# Nanobody variants against a bacterial ribbon-helix-helix CopG domain protein

The surface covered by the nanobody consisted of two loops and their adjoining helices on a bacterial ribbon-helix-helix CopG domain-containing protein. It presented acidic and basic side chains alongside small residues and accessible backbone. All structures and binding outcomes described here were computed, and none was tested by experiment.

Target sequence: MQVTLYYNDEDQYLLELVDELAERERKSRSAVIMCILEEHFERGKRLGEILVDMRAITPQDVQEALVEQSSSSGNGPRRLGEILVARGCVRDETVRRALVVQGRYCRG

Starting nanobody (VHH, 116 residues): QLQLVESGGGLVQAGGSMRLSCAASGSIDDYSDGWHRQAPGKQRELVAAINDGGTYYDDSVKGRFTISRDNTKNTVYLQMNSLKVEDTAVYYCARRSYSDNKKIYWGQGTQVTVSS

Backbone model:
Amino acid sequence: MQVTLYYNDEDQYLLELVDELAERERKSRSAVIMCILEEHFERGKRLGEILVDMRAITPQDVQEALVEQSSSSGNGPRRLGEILVARGCVRDETVRRALVVQGRYCRG
Amino acid sequence: QLQLVESGGGLVQAGGSMRLSCAASGSIDDYSDGWHRQAPGKQRELVAAINDGGTYYDDSVKGRFTISRDNTKNTVYLQMNSLKVEDTAVYYCARRSYSDNKKIYWGQGTQVTVSS
């Protein structure tokens, strides 16, 4: 399956950074791009699962925070942990512990 | 063993102001407080929350509502300004334990009706 990306000259440096990361990690350009996309879109869900497994929050808490994250009109995307803390579901300390448990599958 | 009682609701004209109070009897350690609301035919939604780290507001009420807490009176407040018809709902106070995600204490609710 194939997709074509169009970009401006001012964005070319981003693809150069992707290629540098691909070389360093011995991955294809496509694998690095997909890892970055998956991390961007799925990182919050994985953290939410860890927090539920830790019994710090409920599945409903995660669902509501994900809805807020996707519908936020602020200055850029907020991380799920920040939303959960702000909503009063969990302490910042507990989110930090869950982040330590969370492996980054894209980093090996 | 922890009970929450809301007060201050009622009828108000659009553009008006109203202050809700939530008095807690009993105590628990390490919690957050929140105000939720449920409009007819809708799911209950978080409106505002307060904890040691700060305050949170739903986008629909930012700049109009203010949550505050008086720990000496064990009371949580919601100041509601510039009220809109869309704010009509039953408002519930909630206190949530950080140590047990199954321990959310709810008040009985107070009706807020905003007329045009």

Numbering ran sequentially along each chain, without an antibody scheme. Each trial mutated the reference, meaning the best design up to that point, and only mutations that gave a predicted improvement were carried forward.

## CDR3 and the region around target Asp61 and Cys89

Trial 1 combined Ser32→Val, Arg96→Tyr and Asn101→Arg. In the starting binder, Ser32 of CDR1 and Asn101 of CDR3 hydrogen-bonded to the target backbone at Gly88 and Arg55, respectively, while Arg96 of CDR3 formed a salt bridge with target Asp61 and lay against Cys89. With these mutations in place, predicted binding was far weaker than for the reference. No reliable complex emerged, and the individual effects could not be separated.

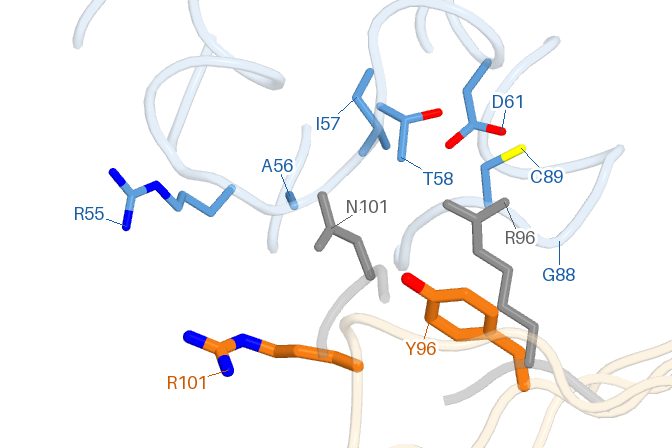
Arg96→Tyr and Asn101→Arg are overlaid on the reference pose near target Arg55, Asp61 and Cys89, with old side chains gray, new ones orange and target residues blue. In every panel, a dashed line is a polar contact in that particular model; the description keeps to bonds found in a majority of the models.

Trial 2 introduced Tyr56→Phe, Arg96→Gln and Tyr98→Lys. Besides the salt-bridging arginine, this replaced binder Tyr56, which hydrogen-bonded to target Glu68 and Arg87, and binder Tyr98, which rested on target Cys89, Val90 and Arg91. This form was predicted to perform far worse than the reference. It could not be placed with confidence, and any of the mutations might have contributed.

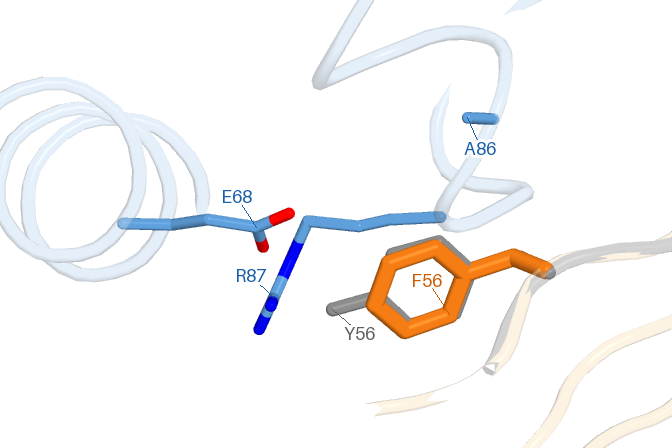
Tyr56→Phe is overlaid on the reference pose beside target Glu68, Ala86 and Arg87.

Trial 3 made Arg96→Gln alone, replacing the partner of target Asp61. The computed result was a large regression from the reference, with no dependable binding geometry. Glutamine is polar but shorter and uncharged, suggesting that hydrogen bonding could not substitute for arginine's charge and reach.

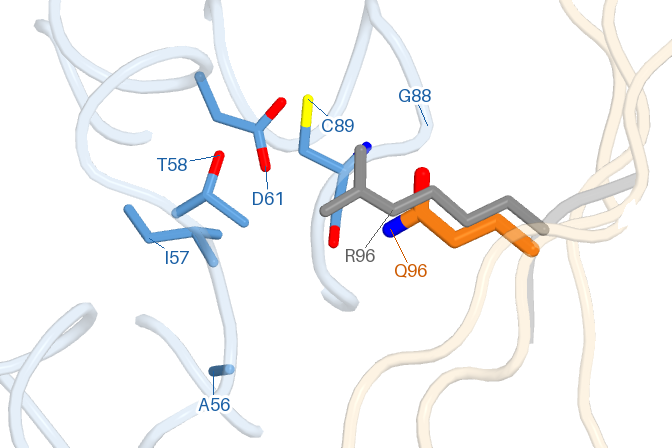
Arg96→Gln is shown with target Asp61, Gly88 and Cys89.

Trial 4 changed the same salt-bridging residue by Arg96→Tyr. With tyrosine in place, modelled binding was far weaker than for the reference. The binder's position was uncertain, and aromatic bulk apparently did not compensate for the lost ion pair.

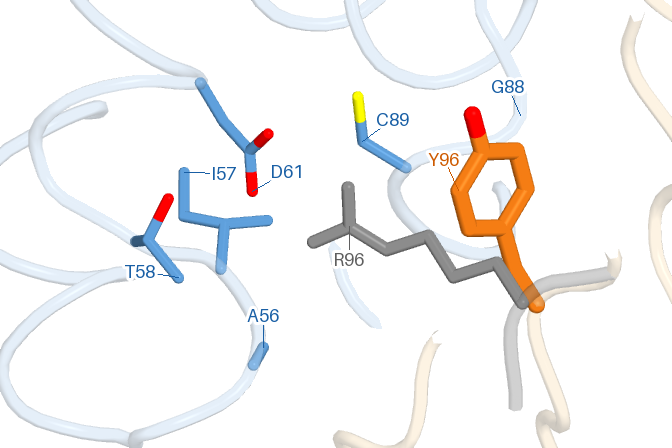
Arg96→Tyr is superimposed on the reference pose near target Thr58, Asp61 and Cys89.

Trial 5, Tyr98→Trp, enlarged the ring lying across target Cys89, Val90 and Arg91. The tryptophan form was predicted to perform far worse than the reference. No trustworthy contacts could be assigned, but the fused ring may have fitted poorly against this loop, or the tyrosine hydroxyl may have mattered.

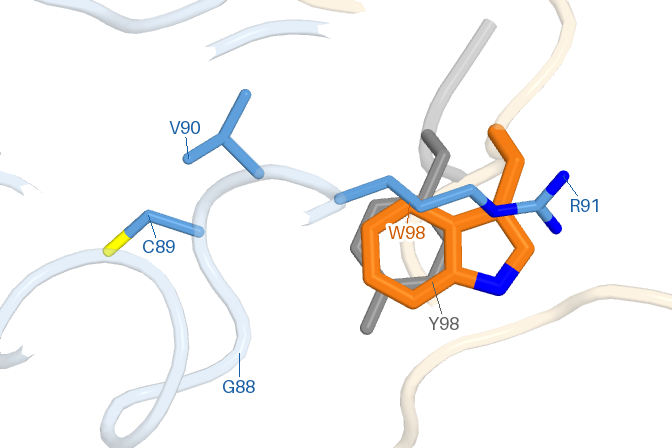
Tyr98→Trp is shown against the target loop from Gly88 to Arg91.

Trial 6 combined Arg96→Asn, Tyr98→Met and Asn101→Val, altering the partners of target Asp61, the Cys89–Arg91 stretch and the Arg55 backbone. The prediction was a large regression from the reference, without a well-defined complex. Losing the arginine might have sufficed, although its share was not isolated.

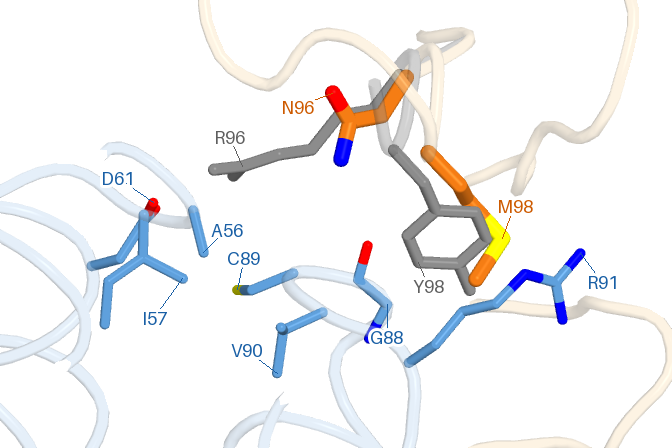
Tyr98→Met and Arg96→Asn are overlaid on the reference pose near target Asp61, Cys89 and Arg91.

Trial 7, Arg96→Glu, reversed the charge facing target Asp61. With glutamate in place, expected binding was far weaker than for the reference, and no credible arrangement was obtained. Repulsion was plausible, but the neutral replacements had also fared badly, pointing to loss of the salt bridge as the common cause.

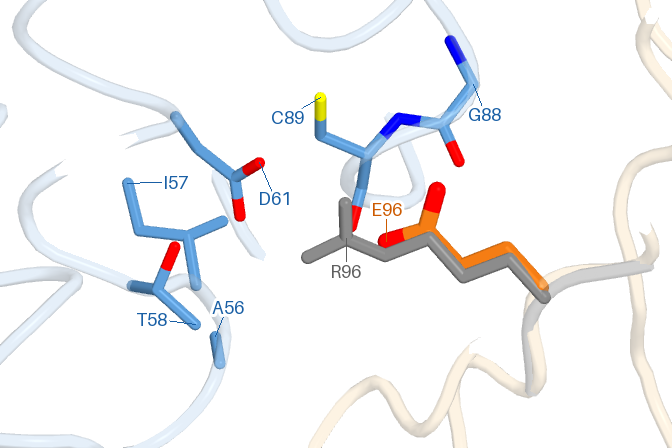
Arg96→Glu is superimposed on the reference pose beside target Asp61 and Cys89.

## CDR2 against target Glu68 and Val85–Gly88

Trial 8 made Tyr56→Trp. The tyrosine had lain against target Glu68, Ala86 and Arg87, hydrogen-bonding to the glutamate and arginine. The tryptophan form was predicted to perform better than the reference and replaced it. The indole kept that packing and the Glu68 bond but lost the bond to Arg87, so its broader surface probably outweighed the missing polar contact.

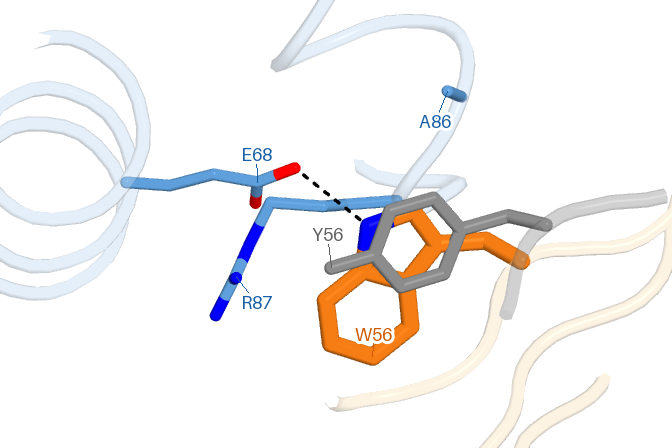
Tyr56→Trp is shown with target Glu68, Ala86 and Arg87.

Trial 9, Asn51→Leu, replaced a residue hydrogen-bonded to the backbone of target Val85. The computed result was an improvement on the reference, and the mutation was kept. The leucine rested against target Gly88, while binder Arg44 gained a backbone hydrogen bond to target Gln60 and binder Tyr98 bonded to the target's Gly88 backbone. Nonpolar cover over the glycine may have seated the whole binder more favorably.

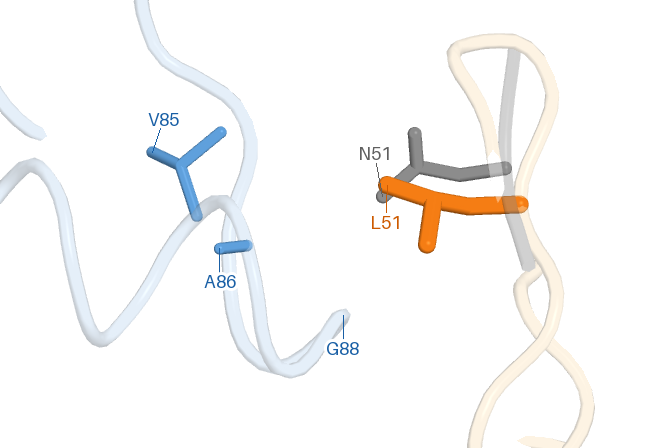
Asn51→Leu is shown beside target Val85, Ala86 and Gly88.

## CDR3 along target Arg55–Thr58, with positions in the other loops

Trial 10 made Ile104→Tyr at a position with no persistent target contact. With tyrosine in place, predicted binding was weaker than for the reference. The new residue touched target Thr58 and hydrogen-bonded to Asp61, and binder Arg96 gained bonds to the target backbone at Ala56 and Cys89. Binder Ser32 lost its packing against target Gly88, but the contacts did not clearly explain the decline.

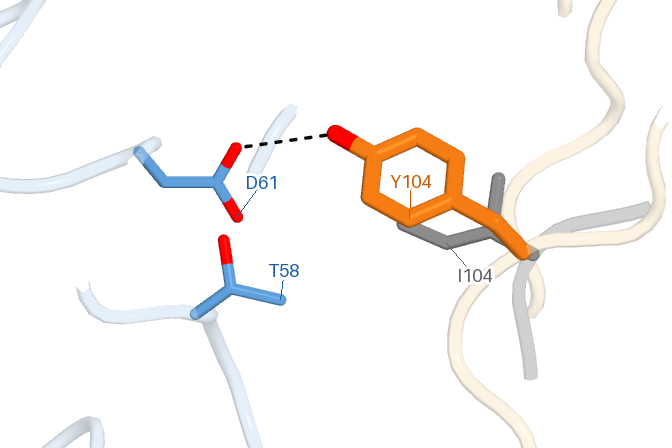
Ile104→Tyr is shown with target Thr58 and Asp61.

Trial 11 combined Leu51→Asn, Trp56→Tyr and Lys102→Gly. The leucine had covered target Gly88, the tryptophan Glu68, Ala86 and Arg87, and the lysine Arg55 and Ala56. This form was predicted to perform worse than the reference. The tyrosine regained its bond to target Arg87, but the asparagine and glycine only grazed the target, and binder Tyr98 lost contact with target Gly88. Undoing the earlier gains was a likely cause, leaving the glycine's effect unresolved.

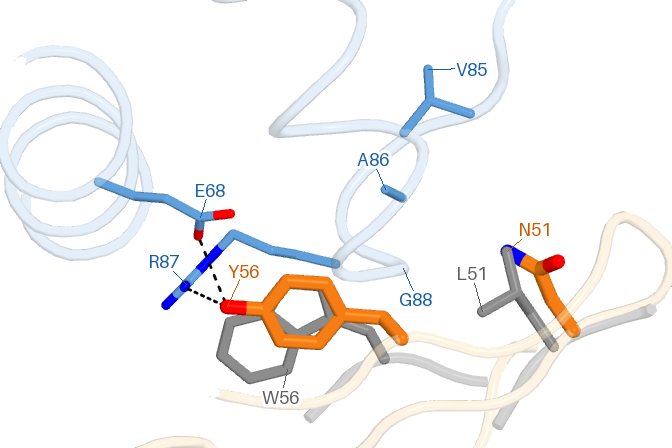
Trp56→Tyr and Leu51→Asn are shown near target Glu68, Arg87 and Gly88.

Trial 12, Lys102→Leu, replaced the lysine lying against target Arg55 and Ala56. The prediction showed essentially no change from the reference, which was retained. The leucine contacted target Arg55, Ile57 and Thr58, and binder Arg96 gained a bond to the backbone of target Cys89. One set of contacts had apparently been exchanged for another of similar value.

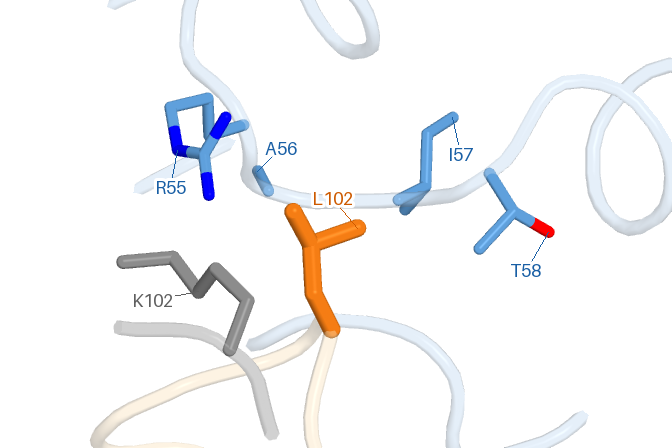
Lys102→Leu is shown along the target loop from Arg55 to Thr58.

Trial 13 combined Asp100→Leu, Asn101→Pro and Lys102→Leu. Of these residues, only the lysine consistently touched the target in the reference, at Arg55 and Ala56. With all three mutations in place, modelled binding was stronger, and the variant became the reference. Binder Leu100 met target Ala56, and binder Pro101 met target Arg55. Binder Leu102 lay against target Ala56 and Ile57 and made a backbone-to-backbone hydrogen bond with Arg55, while binder Arg96 bonded to the target's Cys89 backbone. A less polar, stiffer loop plausibly fitted better, although no single mutation could be credited.

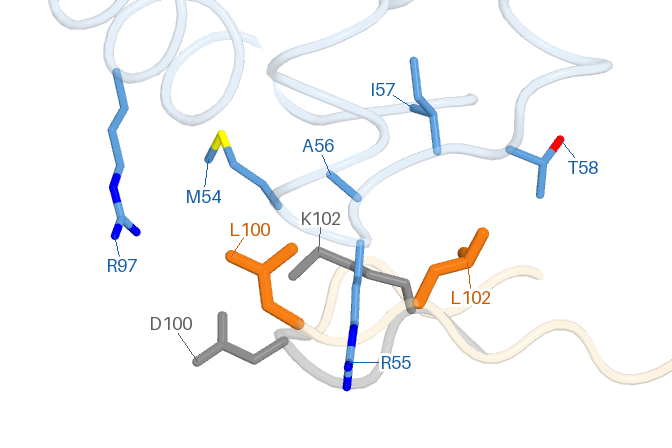
Lys102→Leu and Asp100→Leu are shown with target Arg55, Ala56 and Ile57.

## The three CDRs across both target loops

Trial 14 introduced Ser32→Lys, Trp56→Ser and Arg96→Leu, replacing polar partners of target Gly88, Glu68 and Asp61, respectively. This form was predicted to perform far worse than the reference and had no reliable placement. Crowding at the glycine, reduced aromatic packing and loss of the salt bridge were all possible causes.

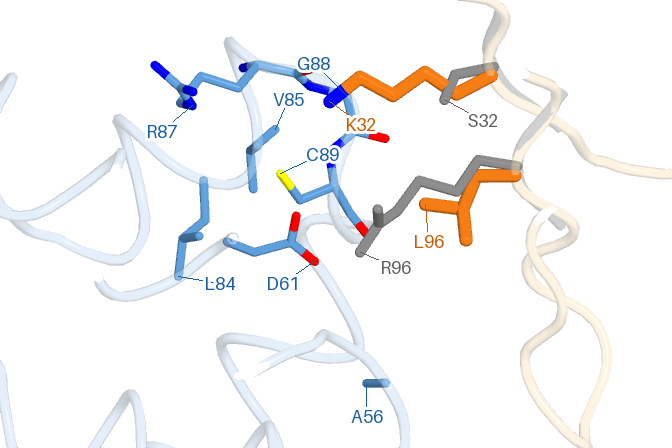
Arg96→Leu and Ser32→Lys are overlaid on the reference pose near target Asp61, Gly88 and Cys89.

Trial 15, Leu102→Lys, changed the residue engaging target Arg55, Ala56 and Ile57. The computed result was a regression from the reference. The lysine made no lasting target contact, and binder Tyr98 lost its bond to target Gly88. Because leucine and lysine had been comparable in trial 12, the advantage of leucine probably depended on binder Leu100, Pro101 or both.

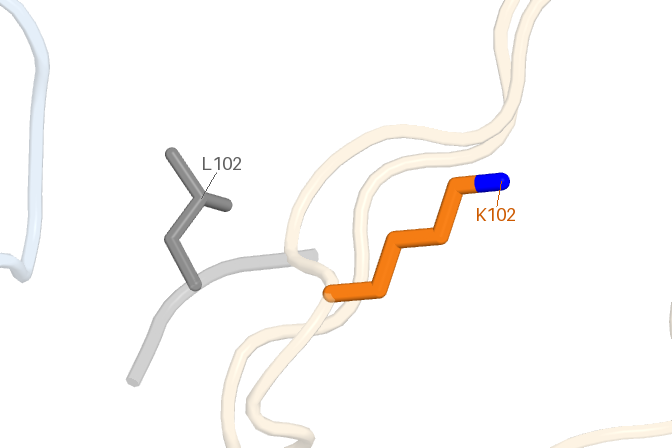
Leu102→Lys is shown with the reference binder superimposed on the variant's pose.

Trial 16, Asp52→Glu, lengthened a CDR2 side chain that formed a salt bridge with target Arg91. With glutamate in place, expected binding was about the same as for the reference, and aspartate was retained. The glutamate only brushed the arginine, suggesting that this salt bridge contributed little.

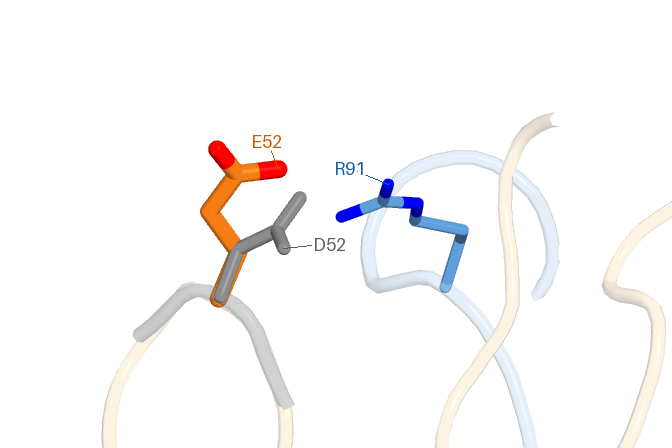
Asp52→Glu is shown beside target Arg91.

Trial 17 combined Ser32→Phe, Leu100→Ile and Ile104→Thr. The serine had bonded to target Gly88, the leucine had rested on Ala56, and the isoleucine had made marginal contact with Thr58. This form was predicted to perform far worse than the reference, with no convincing complex. Phenylalanine may have been too large for the serine's site, but that mutation was never tested alone.

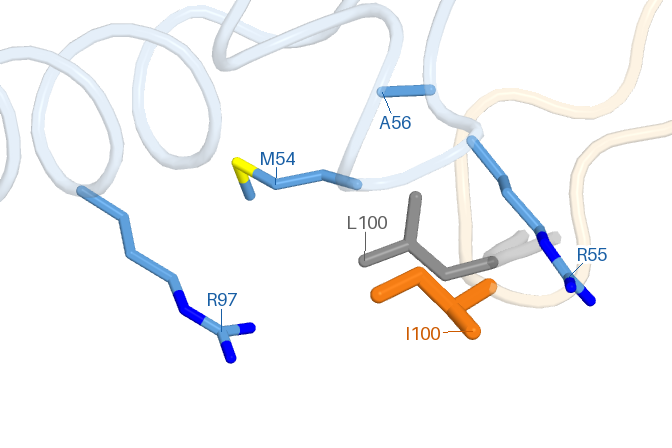
Leu100→Ile is overlaid on the reference pose near target Met54, Arg55, Ala56 and Arg97.

## The whole interface

The best design came from trial 13 and carried Asn51→Leu, Tyr56→Trp, Asp100→Leu, Asn101→Pro and Lys102→Leu. Its predicted binding was far better than that of the starting nanobody, although the interface was modelled with only moderate confidence.

Final sequence: QLQLVESGGGLVQAGGSMRLSCAASGSIDDYSDGWHRQAPGKQRELVAAILDGGTWYDDSVKGRFTISRDNTKNTVYLQMNSLKVEDTAVYYCARRSYSLPLKIYWGQGTQVTVSS

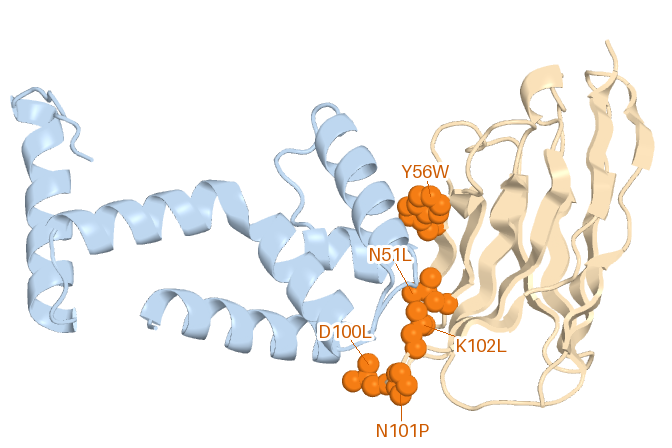
The final complex is shown with the target pale blue, the binder pale orange and side chains that differ from the start as orange spheres.

The predictions favored a binder with Arg96 paired to target Asp61 and with Tyr98 spanning the target's Gly88–Arg91 loop. They preferred tryptophan at binder position 56, against target Glu68, Ala86 and Arg87, and leucine at binder position 51, over target Gly88. Along target Arg55–Ile57 they favored the binder's nonpolar Leu100–Pro101–Leu102 segment as a unit. Binder Asp30 and Asp52 paired with target Arg91, with glutamate tolerated at position 52, while framework Gln43 and Arg44 met target Gln60 and framework Leu46 met target Arg87.

Within the binder, the predictions disfavored every tested replacement of Arg96, tryptophan at position 98, tyrosine at 104, and lysine at 102 beside Leu100 and Pro101. Keeping a small hydrogen-bonding residue at binder position 32 also appeared prudent, although that evidence came only from combined mutations.